Designing a nanobody against a Collinsella PH domain-containing protein

This site on a PH domain-containing protein from Collinsella poses a mixed chemical problem. Greasy side chains lie among amides and charges on a helix, beside a largely polar loop, and a binder must cover the former while satisfying any polar groups it buries.

Target sequence: MDLTRIDNNTLLFQDKGSGRFKDVKVYPNRIEVLKKGTFGGKHTEIVYLKDITGINRIKGCDVFLRNRLLTACVFSLSSRAKAQEFVNALNMVM

Starting nanobody: EVQLVESGGGLVQPGRSLTLSCAASGFTVSDSPMGWYRQAPGKQRELVAAINRNYILYADSVKGRFTISRDNAKNSIYLQMNSLRPEDTALYYCARIVIDPDYNGYYVWGQGTQVTVSS

At the start, the nanobody's binding loops CDR1 and CDR2 meet the target helix around N88 to M92, while CDR3 runs along target L3 to I6. Numbering is sequential along each chain, with no antibody scheme. Every structure and binding effect described here is computed, not measured.

1. What's the binding verdict on P33W+I99W? Prediction: unfavorable, with weaker binding. P33 in CDR1 rests on target M92, and I99 in CDR3 on target V93. With two tryptophans, no reliable pose emerges. Crowding is plausible, though neither change can be singled out. The starting design remains the running best.

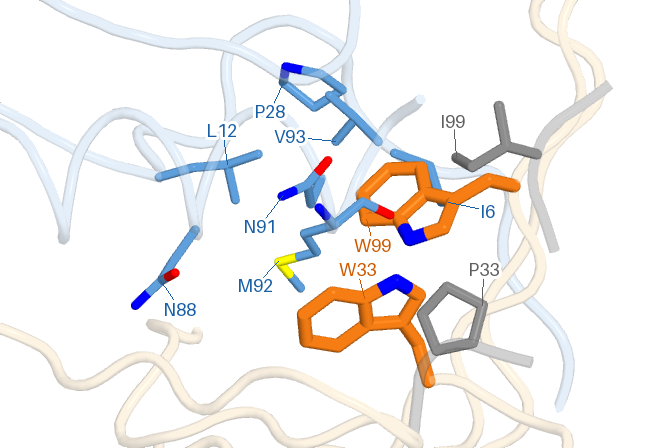
P33W+I99W near target M92 and V93, with old side chains gray, new ones orange and target residues blue. Dashes in these pictures mark polar contacts in a single prediction; a bond that most other predictions lack is treated as absent in the text.

2. Would Y55R+Y107W bind any differently from the running best? Prediction: yes, more weakly. Y55 in CDR2 lies against target N88 and N91, while Y107 in CDR3 touches target I6 and pairs backbones with target T4. The variant cannot be placed confidently, leaving the cause unclear, and is dropped.

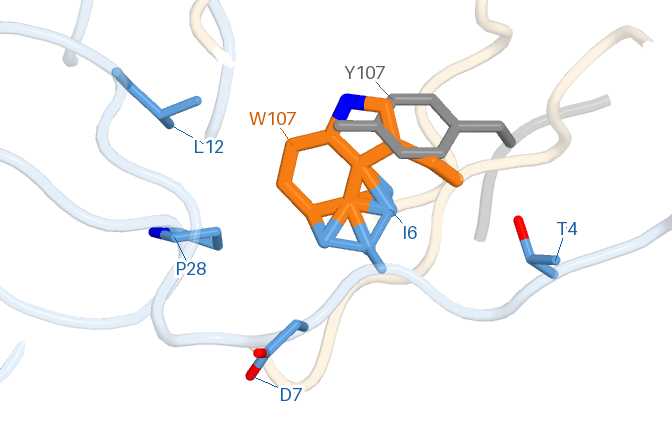
Y107W near target T4, I6 and D7.

3. What outcome is expected of L57I? Prediction: likely comparable to the running best. Leucine in CDR2 touches target A89, and isoleucine also reaches N88 and M92. Binder R53 loses its hydrogen bond to target N91, perhaps offsetting the wider packing. The change is not kept.

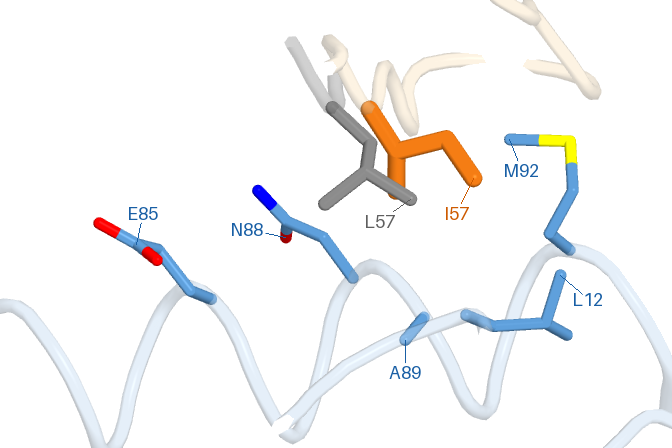
L57I near target N88, A89 and M92.

4. Weaker or stronger: the binder with V98I+G105A? Prediction: stronger. In CDR3, position 98 loses a faint contact with target I6. G105 pairs backbones with target I6, whereas A105 pairs with D7, hydrogen-bonds to N8 and touches P28. Binder Y107 releases target T4 and I6, and framework Y37 and L47 gain target T10 and L12. The loop appears to reseat, although neither change alone can be credited. Both are carried forward.

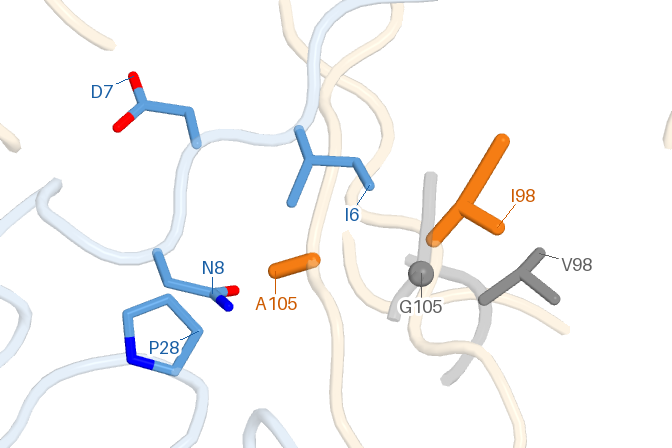
V98I+G105A near target I6, D7, N8 and P28.

5. Does L57I now make a better, worse or equivalent binder? Prediction: a better binder. Both side chains touch target L12 and A89, but isoleucine trades E85 for N88 and M92. Binder Y55 also gains contact with target N88. Branching nearer the backbone may suit the reseated interface, suggesting that a change's value depends on its surroundings. I57 is kept.

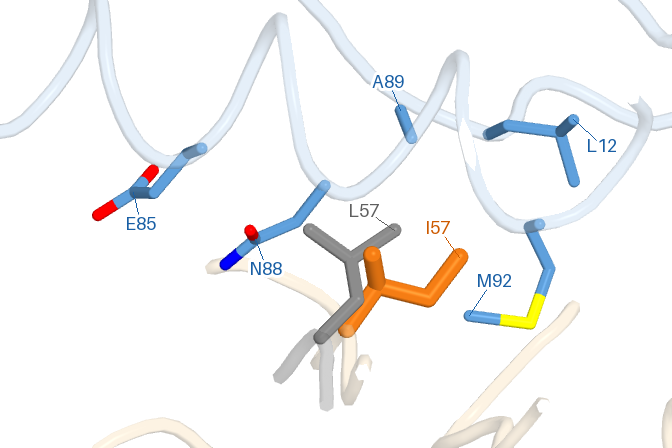
L57I near target L12, E85, N88 and M92.

6. Is A105I expected to keep, gain or lose binding? Prediction: likely to lose a great deal. Isoleucine still touches target P28, but the backbone hydrogen bonds to target D7 and N8 disappear. Its bulk probably holds CDR3 away from those partners. A105 stays.

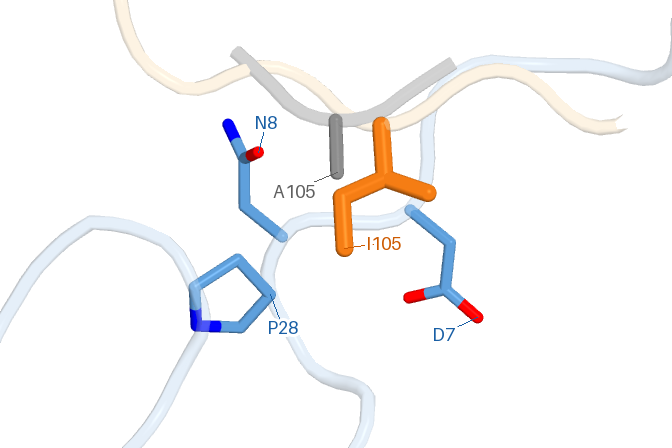
A105I near target D7, N8 and P28.

7. What's the verdict on P33I? Prediction: favorable, with stronger binding. Proline now only grazes target M92, whereas isoleucine settles against it, and binder Y55 gains a hydrogen bond to target N91. A medium aliphatic side chain seems to complement the flexible, greasy methionine. I33 joins the running best.

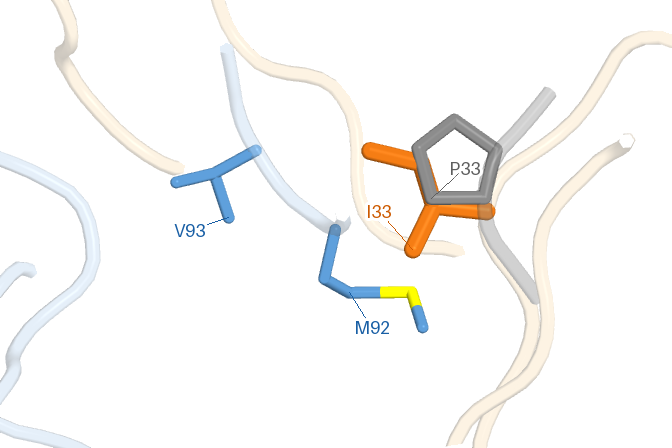
P33I near target M92 and V93.

8. Would Y106L alter binding? Prediction: no, essentially not. The CDR3 tyrosine touches target I6, and leucine adds T4 and R5. The broader contact brings no evident advantage, though the ring appears dispensable. Y106 is retained.

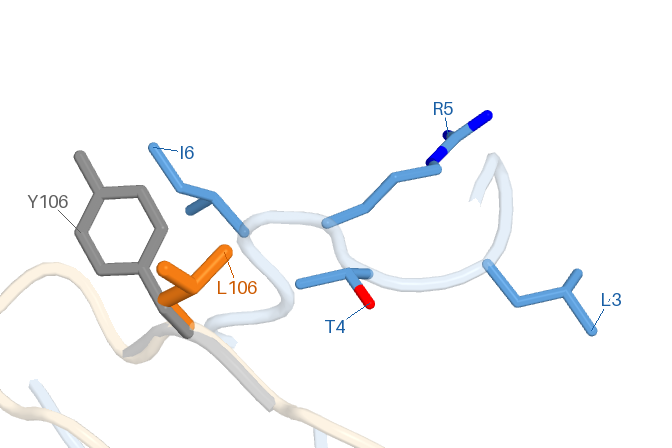
Y106L near target T4, R5 and I6.

9. How should Y103P compare with the running best? Prediction: binding is likely impaired. Y103 in CDR3 lies against target N29, L49, K50 and M94. Proline makes no lasting contact, although binder V2 gains target L3. Beyond removing the ring, proline restricts the backbone, which may distort the loop. The variant is set aside.

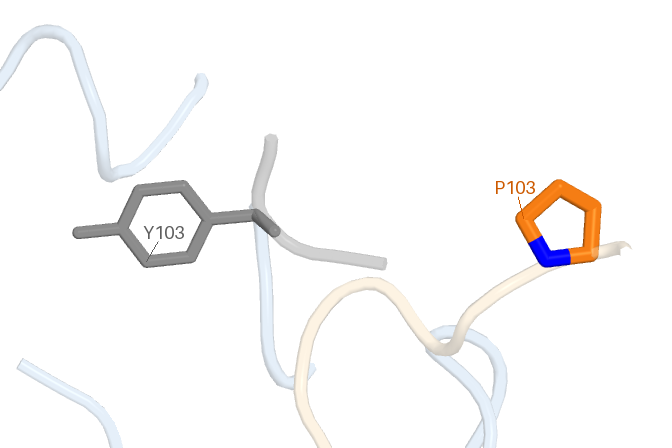
Y103P, with the old binder laid onto the new pose and no target residue near enough to draw.

10. Weaker or stronger with Y103A+Y106F? Prediction: weaker. Alanine gives up the tyrosine's packing and merely brushes target N8, N29 and K50. F106 keeps target I6 and adds L3 and T4. The contacts do not establish which change is responsible, and neither is kept.

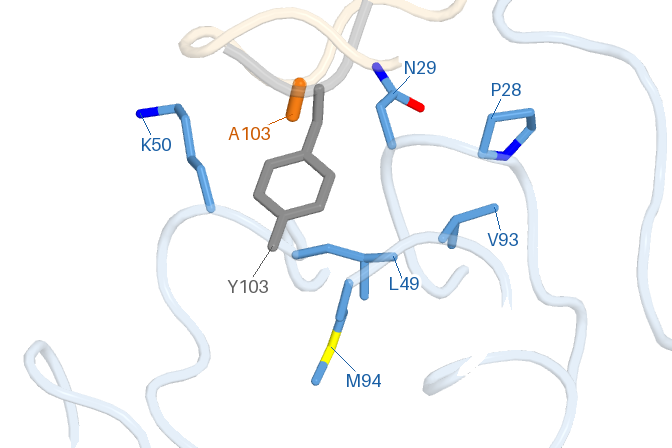
Y103A near target N29, L49, K50 and M94.

11. Is N52E+I56L better, worse or equivalent? Prediction: a far worse binder. In CDR2, N52 touches target M92 and hydrogen-bonds to the target backbone at N91 and M92, while I56 only skims the helix. The variant has no dependable pose. Glutamate is longer, charged and unable to donate hydrogen bonds as asparagine does, making it a suspect, but its effect is not isolated. Both changes are dropped.

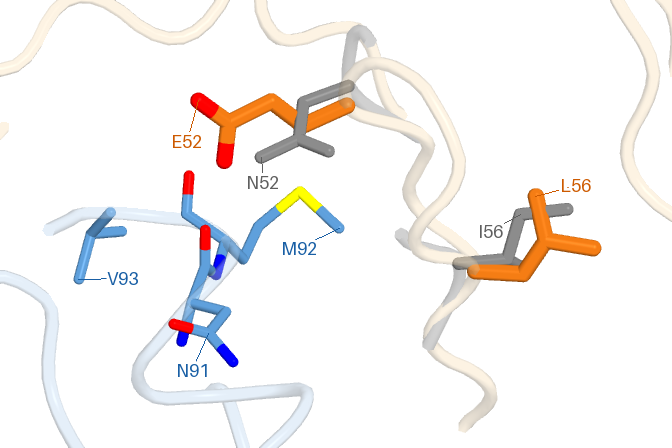
N52E+I56L laid onto the earlier design's pose, near target N91, M92 and V93.

12. Should Y103G+Y107S keep, gain or lose binding? Prediction: likely to gain. Glycine surrenders the ring's packing, only grazing target N8, P28 and N29. S107 preserves contact with target D7 and adds a backbone pairing with target R5. Binder Y37 gains a hydrogen bond to target D7, and binder L47 shifts from target L12 to T10. Less bulk may let CDR3 lie closer. Both changes are adopted.

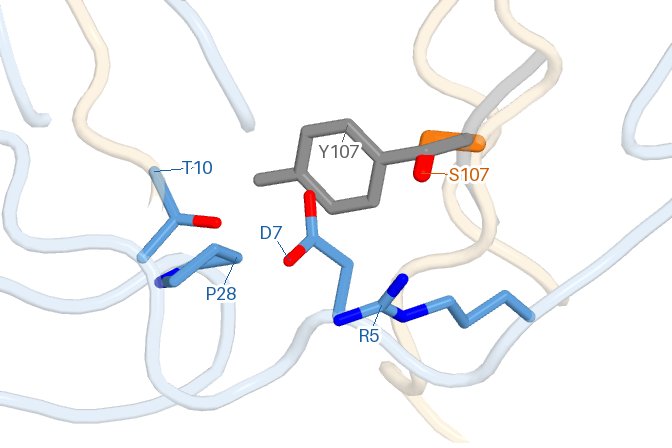
Y107S near target R5, D7 and T10.

13. What's the verdict on the reversal G103Y? Prediction: indifferent, with no real change. Tyrosine recovers target N29, L49, K50 and M94, yet that packing seems to add little here. Since either residue serves alongside S107, the preceding gain points to Y107S. G103 stays.

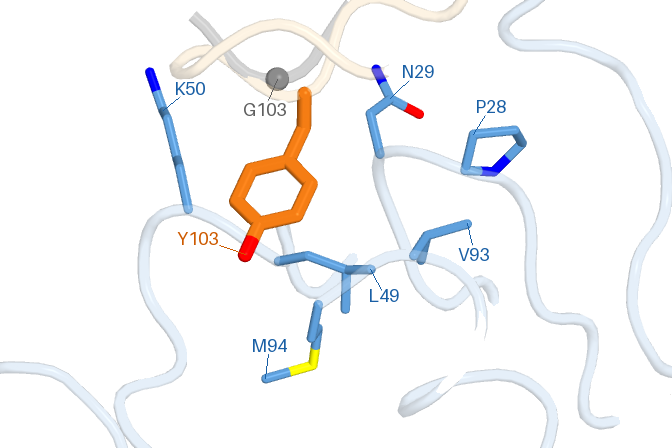
G103Y near target N29, L49, K50 and M94.

14. Would Y55Q bind any differently? Prediction: yes, far more weakly. Glutamine still touches target N91 but loses the hydrogen bond to it and the contact with target N88. Binder K63 and S107 also lose packing against target E85 and D7. Tyrosine's rigid ring probably covers the amides and positions its hydroxyl in a way flexible glutamine cannot mimic. Y55 remains.

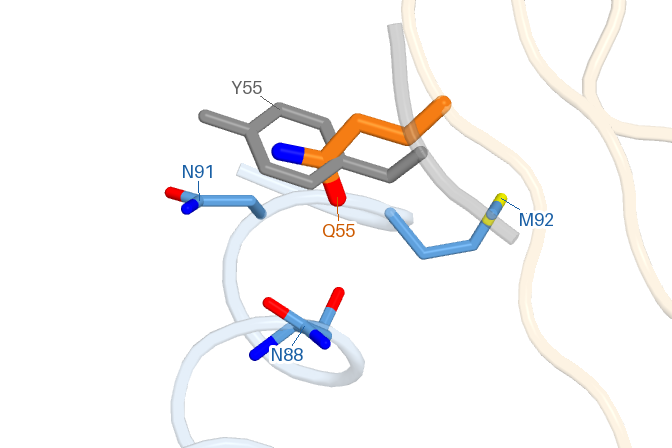
Y55Q near target N88, N91 and M92.

15. What is expected of A105V+S107H? Prediction: binding is likely to be severely impaired. Valine preserves alanine's backbone bonds to target D7 and N8. Histidine loses the pairing with target R5, while binder Y37 and N104 lose hydrogen bonds to target D7 and N8. Added bulk may displace the loop, but either change could contribute. Neither is adopted.

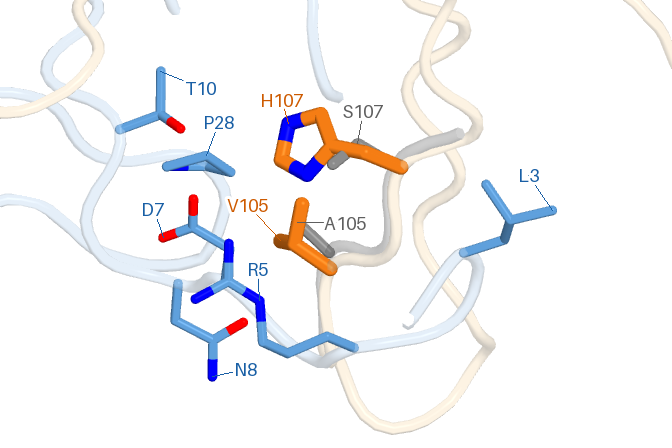
A105V+S107H near target R5, D7, N8 and P28.

16. Weaker or stronger: the binder with I57L+S107H? Prediction: much weaker. Leucine exchanges target M92 for A89. Histidine reaches target T10, but its pairing with target R5 and binder Y37's bond to target D7 again vanish. The repetition casts suspicion on histidine, although undoing I57 probably costs something too. The running best stands.

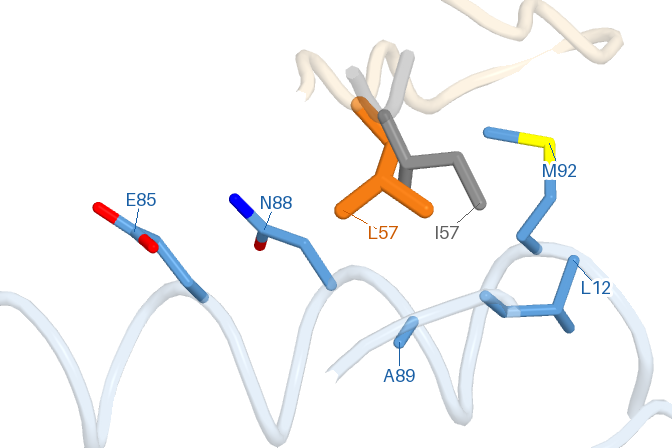
I57L near target L12, N88, A89 and M92.

The overall best is variant 12, which carries P33I+L57I+V98I+Y103G+G105A+Y107S. It is predicted to bind far better than the start, with a confidently modelled interface.

Final nanobody: EVQLVESGGGLVQPGRSLTLSCAASGFTVSDSIMGWYRQAPGKQRELVAAINRNYIIYADSVKGRFTISRDNAKNSIYLQMNSLRPEDTALYYCARIIIDPDGNAYSVWGQGTQVTVSS

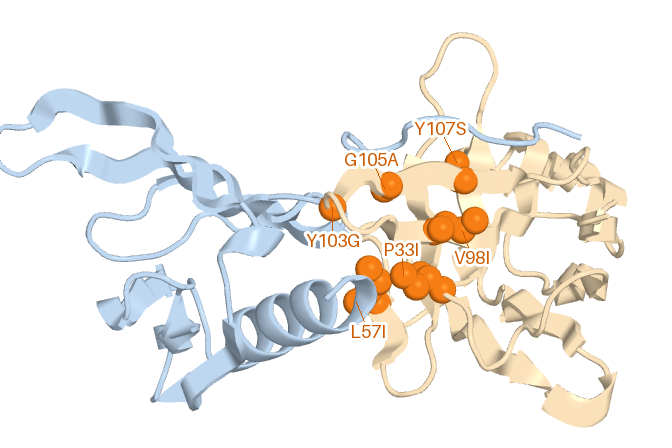
The final complex, with the target pale blue, the binder pale orange and side chains that differ from the start as orange spheres.

What does this target want from a binder? At the helix, the predictions favor isoleucines at binder positions 33 and 57 around target M92, an asparagine at 52 to bond with the target backbone, and a tyrosine at 55 across target N88 and N91. Along the target loop from R5 to N8, they favor small binder residues, A105 and S107, whose backbones make the hydrogen bonds, supported by framework Y37.

Binder positions 103 and 106 appear more tolerant: glycine or tyrosine serves at 103 alongside S107, and tyrosine or leucine at 106. The predictions disfavor isoleucine at 105, glutamine at 55 and proline at 103. Paired changes also suggest avoiding bulky rings at 107, tryptophans at 33 and 99, and glutamate at 52.